Client: How can a nanobody grip a surface where lysines, glutamates and exposed backbone surround only a little nonpolar area? That is the problem at this site on muscle-like parvalbumin from Elgaria multicarinata webbii.

The target sequence is: MAMTDLFNAADIKKAVEAFSAPGSFNHQKFFVMVGMKKKTPEELKKIYDFLDRDQSGVLEEEEIISLLRNFSPEGRILTAAETKAMMAAGDKDGDGKIGIEDFLTMMAEL

The starting nanobody is: QVQLVESGGGLVQPGGSLRLSCAASGIIIRRRIVGWYRQAPGKQRELVARSTSRGIANYADSVKGRFTISRDNDKSTVYLQMNSLKPEDTAVYYCNIVSRKGYSRDLDFSWGQGTQVTVSS

In silico complex, binder last:
């Protein structure tokens, strides 16, 4: 399953390009740009499962650092600072992981 | 088992107001993500409003400033106050509550049957 099954390809391209400079990434703006705010809970679950590459049931820094690449093969790797900023926003329990409930809450608060 | 029943829809003139209710049974709504979605004929179901347990609410751009989501945890009821209604708000409105599937980390998504809102002069 490709992200273009869940998102408009033009929106993905614009969003990935908007944050191509290292250090420029803002996850809230990125997710709004790709249309995440409009998704139903079922669609958000599918997106979460796609990002959870090893099917561990949680998103870890490894999945987050590659976020842009998961949306587009031309996407850059996030910097450590960008990765930590997104993790801090989503990791409500402080366990270093973003669970499905954390993710849905992040998306519901965009 | 969870059941959601929406009510409060109807026919209203442009500029009018309606208050939708979603009565939930079989579930405690306090700490859950709740939401309202709508679907017009020939269109996909779209977000109208969502609220988290923290009291943070988000709205579709098309309804921001006109609609307010709220809940009464004691009555297990979710509300949508709709003001300044426009013809483009015409749709079936659905309530949604996100819950867990038993004791697992899997999620269950509960939807009502919907209530029709028609805004016409």
């Amino acid at each position: 399953m490709a992200m273009t099954d869940l998102f408009n390809a033009a929106d993905i391209k614009k969003a990935v390009e908007a944050f191509s400079a290292p250090g420029s990434f803002n996850h809230q703006k990125f997710f709004v740009m790709v249309g995440m705010k409009k998704k139903t809970p079922e669609e958000l679950k599918k997106i979460y499962d796609f990002l959870d590459r090893d099917q561990s049931g949680v998103l870890e820094e490894e999945e987050i650092i590659s976020l842009l690449r998961n949306f587009s093969p031309e996407g850059r790797i996030l910097t450590a600072a960008e990765t930590k900023a997104m993790m801090a926003a989503g990791d409500k329990d402080g366990d270093g992981k973003i669970g499905i409930e954390d993710f849905l809450t992040m998306m519901a608060e965009l | 088992q969870v059941q959601l029943v929406e009510s409060g829809g109807g026919l209203v003139q442009p500029g009018g107001s309606l208050r939708l209710s979603c009565a939930a049974s079989g579930i405690i709504i306090r700490r859950r993500i709740v939401g309202w979605y709508r679907q017009a004929p020939g269109k996909q179901r779209e977000l109208v409003a969502r609220s988290t347990s923290r009291g943070i609410a988000n709205y579709a751009d098309s309804v921001k400033g006109r609609f307010t989501i709220s809940r009464d945890n004691d009555k297990s009821t979710v509300y949508l106050q709709m003001n300044s209604l426009k013809p483009e708000d015409t749709a079936v409105y659905y309530c949604n509550i996100v819950s867990r599937k038993g004791y697992s980390r899997d999620l269950d998504f509960s939807w009502g049957q919907g209530t029709q809102v028609t805004v016409s002069s």

Consultant: The structures and outcomes here all come from computational predictions assessed at the interface, and none is measured. Numbering runs sequentially along each chain, without an antibody scheme. Every substitution is in the binder, and each trial is compared with the working design, the best so far.

Client: Binder N96, in CDR3, just grazes target P41. Is N96K predicted to improve, impair or maintain binding?

Consultant: It likely impairs it greatly. No reliable binding pose emerges, so we keep asparagine. A long, charged lysine may be hard to accommodate beside the nonpolar proline ring.

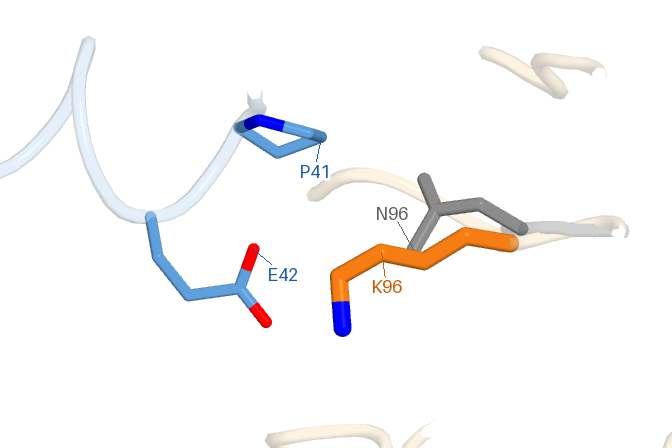
N96K is overlaid on the earlier pose near target P41 and E42, with the old side chain gray, the new one orange and target residues blue. Throughout, dashed lines are the polar contacts of just the one model drawn; the text counts only contacts that most of the models share.

Client: In CDR2, I56 rests against target E109, while N58 contacts target K37 and hydrogen-bonds to the backbone of A108, E109 and L110. Is weaker binding predicted with I56T+N58Y?

Consultant: Yes, far weaker binding is predicted, and both are dropped. The complex cannot be placed with confidence. Tyrosine may be too bulky for those backbone bonds, though threonine also offers less nonpolar surface.

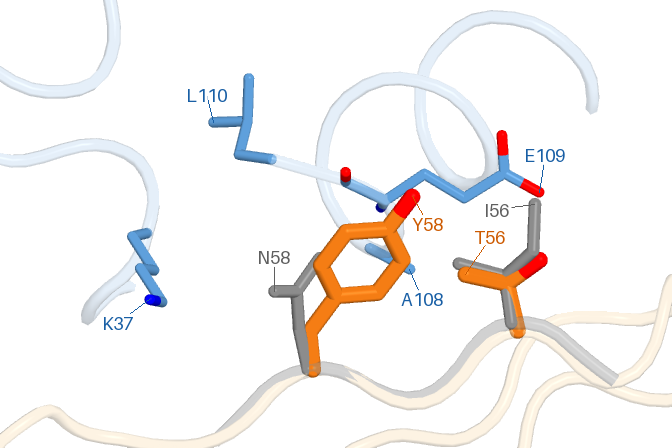
I56T+N58Y is overlaid on the earlier pose beside target K37, A108, E109 and L110.

Client: I29 in CDR1 has no consistent target contact, and T52 in CDR2 touches and hydrogen-bonds to target E109. How would I29V+T52S change the interaction?

Consultant: It is predicted to strengthen it, and this becomes the working design. S52 keeps both interactions, V29 makes none, and binder V98 loses target L104. Serine supplies the hydroxyl with less bulk, but the contacts do not explain the gain or assign it to either substitution.

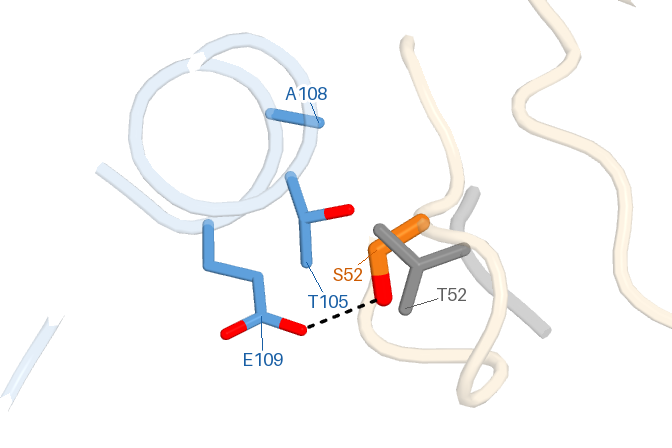
T52S is shown with target T105, A108 and E109.

Client: R54 in CDR2 forms a salt bridge with target E109 but lies near the target's positive K92. What is your estimate for R54K?

Consultant: It likely impairs predicted binding, so arginine stays. Lysine loses the salt bridge and remains near K92. Positive charge alone seems insufficient, perhaps because arginine's longer reach and broad guanidinium group suit this glutamate.

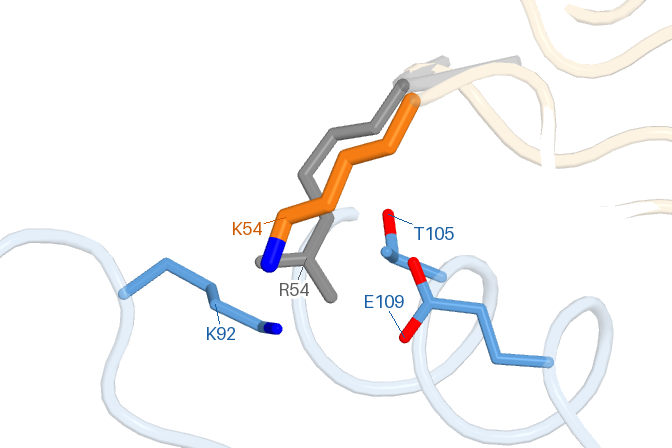
R54K is shown with target K92, T105 and E109.

Client: N58 currently hydrogen-bonds to the backbone of target A108. Is the N58D variant expected to bind less well?

Consultant: Yes, weaker binding is predicted, and it is set aside. Aspartate gains a salt bridge with target K37 but gives up the backbone bond, plausibly because it cannot donate hydrogen to a carbonyl. Binder L47 also loses target K37 and K38, and binder Y59 loses its backbone bond to K37.

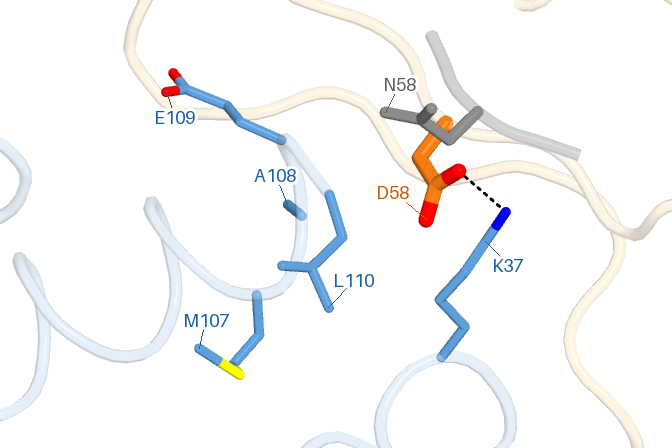
N58D is shown with target K37, A108, E109 and L110.

Client: I33 in CDR1 leans on target L104, and N58 has its bond to target A108. What would I33N+N58Y do to the interaction?

Consultant: It would weaken it severely in the prediction, leaving no dependable pose, so neither is kept. Tyrosine at 58 is again a suspect, but putting polar asparagine against a leucine could also be costly.

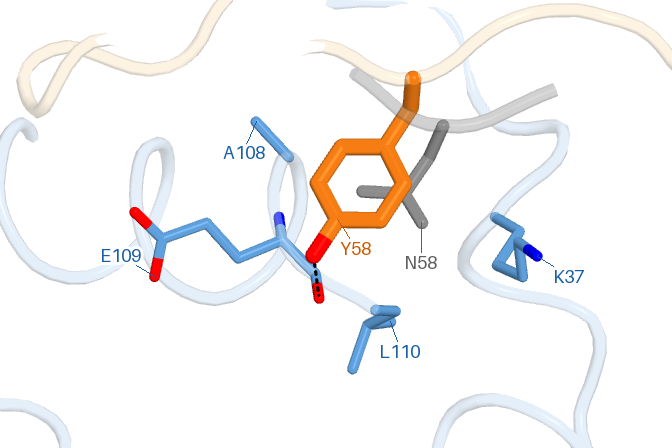
N58Y is shown with target K37, A108, E109 and L110.

Client: In CDR2, S53 brushes target T105, A57 has no lasting contact, and N58 bonds to target A108. Is S53P+A57T+N58D likely to help, hurt or change little?

Consultant: It likely hurts modelled binding, and the working design stands. P53 settles against T105, while T57 makes no regular contact. D58 pairs with target K37, with the same losses as N58D alone, so aspartate may account for the decline.

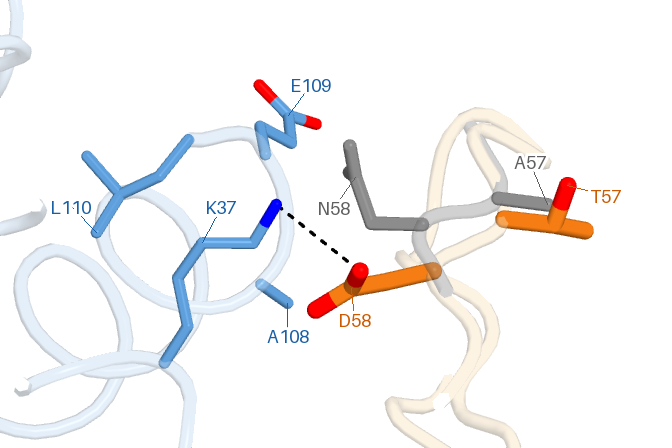
A57T and N58D are shown with target K37, A108, E109 and L110.

Client: S52 hydrogen-bonds to target E109, I56 lies against it, and the backbone of Y59 bonds to target K37. Would the S52T+I56L+Y59L variant be expected to bind less well?

Consultant: Yes, weaker binding is predicted, so we leave these out. T52 touches target A108 and E109 without the hydrogen bond, L56 still meets E109, and L59 only skims K37. Binder N58 trades its A108 bond for contact with K37, while binder L47 loses K37 and N96 loses target P41. Threonine makes the E109 bond in the starting design, so a combined shift of CDR2 seems the likelier cause.

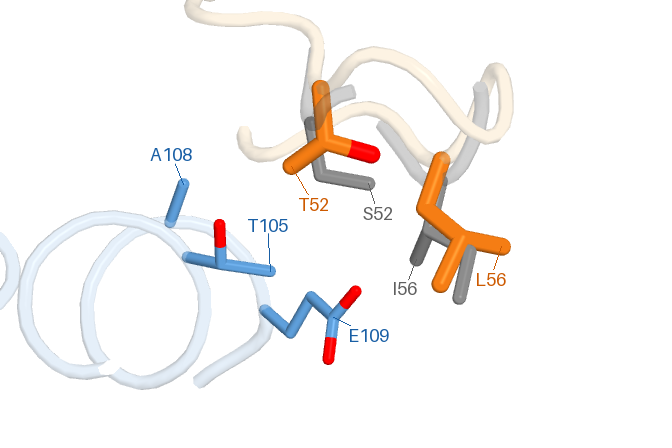
S52T and I56L are shown with target T105, A108 and E109.

Client: N96 and V98 in CDR3 both sit against target P41. How would N96L+V98P affect the interaction?

Consultant: It is predicted to weaken it sharply, and both are discarded. No convincing pose remains. Proline may distort the start of CDR3, or leucine may crowd a spot that suits a smaller residue.

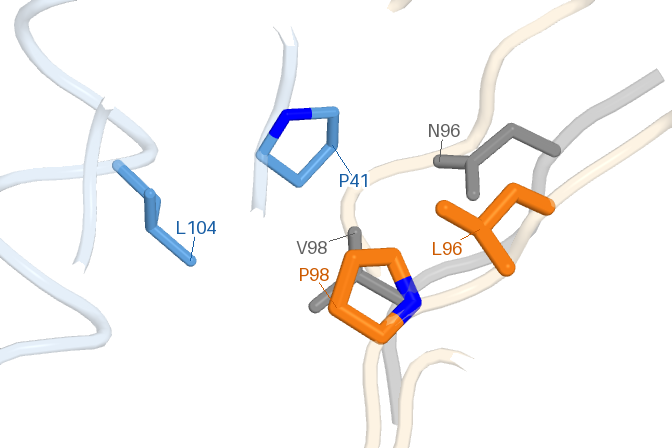
N96L+V98P is overlaid on the earlier pose near target P41 and L104.

Client: S53 makes only glancing contact with target T105. What do you estimate for S53P alone?

Consultant: It likely improves predicted binding, and it joins the working design. Proline rests against T105, and binder N58 gains target K37, although binder L47 loses K37 and N96 loses target P41. The ring probably adds nonpolar contact and steadies the loop, a benefit apparently masked in the earlier combination.

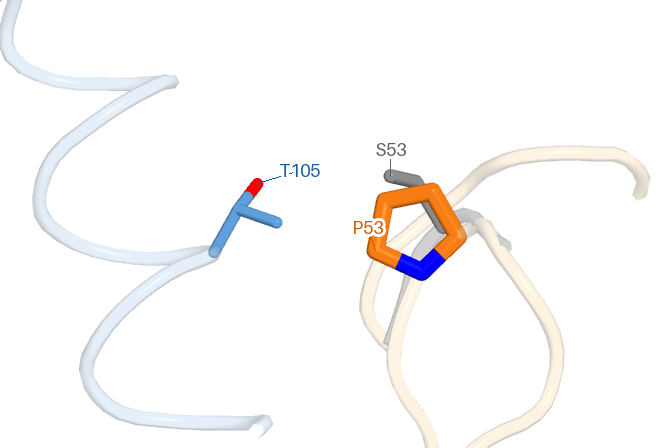
S53P is shown with target T105.

Client: I33 touches target L104, whereas I28 in CDR1 and Y103 in CDR3 have no stable contacts. Is weaker binding predicted for I28S+I33L+Y103S?

Consultant: No, better binding is expected, and all three are carried forward. L33 keeps the L104 contact, neither serine engages the target, and binder N58 loses target K37. These contacts leave the improvement unexplained.

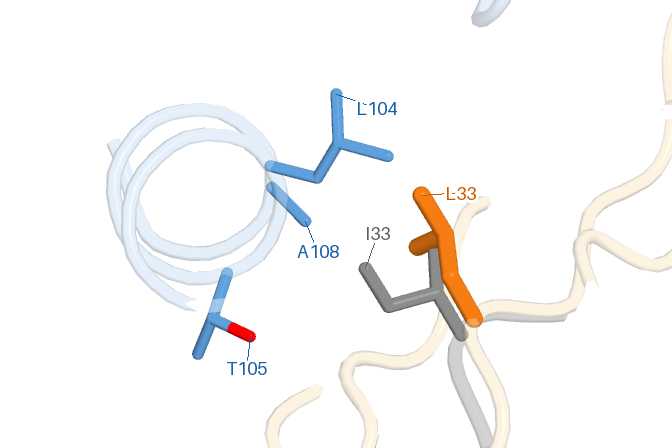
I33L is shown with target L104, T105 and A108.

Client: R31 and R32 in CDR1 make no sustained contact, and N58 now bonds to the backbone of target A108, E109 and L110. How would R31N+R32L+N58R change things?

Consultant: It would strengthen the predicted interaction, giving a new working design. R58 lies along E109 and L110 and bonds to their backbone. N31 and L32 remain unengaged, while binder L33 loosens from target L104 and Y37 from target P41. Arginine's hydrogen-bond donors plausibly suit the target's chain end, though the CDR1 substitutions may contribute.

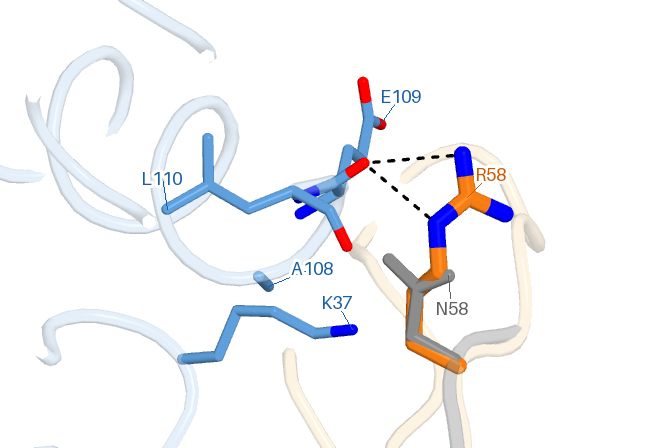
N58R is shown with target K37, A108, E109 and L110.

Client: L33 now skims target P41, L104 and A108. R58 holds target E109 and L110, and R105 in CDR3 grazes target G57 and V58. Is L33M+R58D+R105M predicted to improve, impair or maintain binding?

Consultant: It likely impairs it, so none is adopted. M33 meets P41 and L104 more fully, binder Y37 regains P41, and M105 brushes target I100. D58 again exchanges backbone bonds for a salt bridge with target K37, probably a poor trade, as with N58D alone.

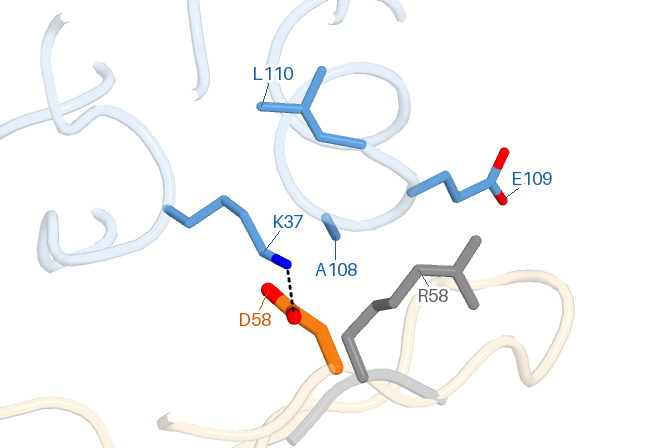
R58D is shown with target K37, A108, E109 and L110.

Client: R50 in CDR2 bonds to the backbone of target K37 and K39 and touches A108. R54 pairs with target E109, and R100 in CDR3 with target E101. Would the R50I+R54L+R100L variant be expected to bind less well?

Consultant: Yes, much weaker binding is predicted, with no trustworthy pose, and the arginines stay. Aliphatic side chains can make neither hydrogen bonds nor salt bridges, which probably explains it, though their separate costs are unknown.

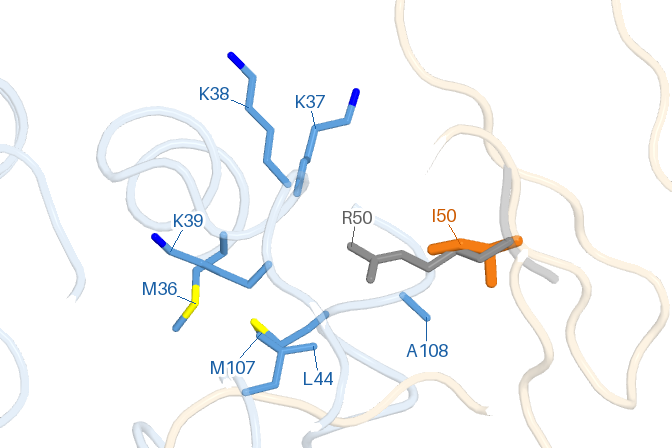
R50I is overlaid on the earlier pose near target K37, K39 and A108.

Client: S52 and I56 flank target E109, and F109 in CDR3 covers target P41, E42 and K45. What would S52H+I56Y+F109N do?

Consultant: It is predicted to weaken the interaction greatly, and we keep none. The binder finds no well-defined position. Larger rings may crowd E109, while asparagine lacks phenylalanine's broad nonpolar face.

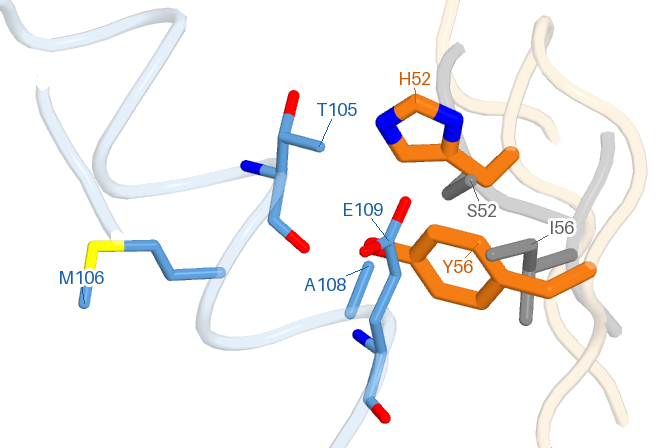
S52H and I56Y are overlaid on the earlier pose near target T105, A108 and E109.

Client: L33 lightly touches target P41, L104 and A108, P53 rests on target T105, and R54 pairs with target E109 near K92. What is your estimate for L33I+P53S+R54S?

Consultant: It likely impairs modelled binding, so the working design is unchanged. I33 meets L104, S53 hydrogen-bonds to T105, and S54 to E109. Binder L47 and Y59 regain target K37, and binder W111 reaches target T40. These additions apparently fail to offset losing the proline and the salt bridge.

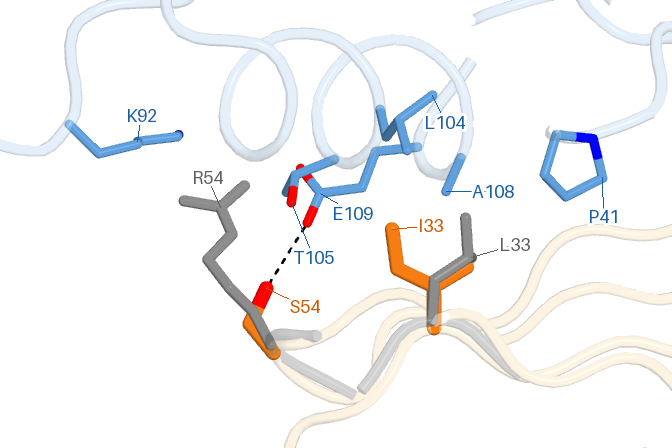
L33I and R54S are shown with target P41, K92, L104, T105 and E109.

Client: Which design is best overall?

Consultant: The one carrying I28S+I29V+R31N+R32L+I33L+T52S+S53P+N58R+Y103S, which has a confidently modelled interface and is predicted to bind far better than the start.

Its sequence is: QVQLVESGGGLVQPGGSLRLSCAASGISVRNLLVGWYRQAPGKQRELVARSSPRGIARYADSVKGRFTISRDNDKSTVYLQMNSLKPEDTAVYYCNIVSRKGSSRDLDFSWGQGTQVTVSS

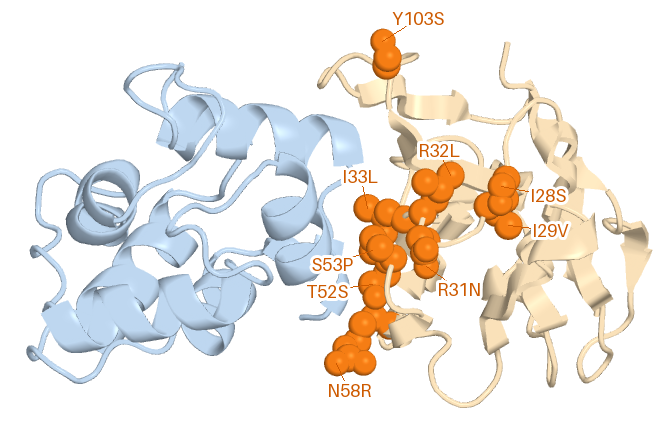
The final complex shows the target in pale blue and the binder in pale orange, with side chains that differ from the start as orange spheres.

Client: So what does this target want from a binder?

Consultant: The predictions favor a CDR2 fitted around the target's final residues: a small hydroxyl at binder 52 and arginine at 54 for target E109, isoleucine alongside at 56, and proline at 53 against target T105. Position 58 favors a hydrogen-bond donor for the target backbone, with arginine in the best design.

Binder R50 also bonds to backbone, at target K37 and K39, and binder R100 pairs with target E101. Around target T40, P41, E42 and K45, the model keeps compact binder N96 and V98 and aromatic Y37, F109 and W111, while binder L107 meets target I100.

The predictions argue against lysine at 54 or 96, and against aspartate at 58 despite its salt bridge. With less certainty, since these come only in combinations, they disfavor tyrosine at 58, rings at 52 and 56, proline at 98, losing the ring at 109, and replacing the interface arginines with nonpolar side chains.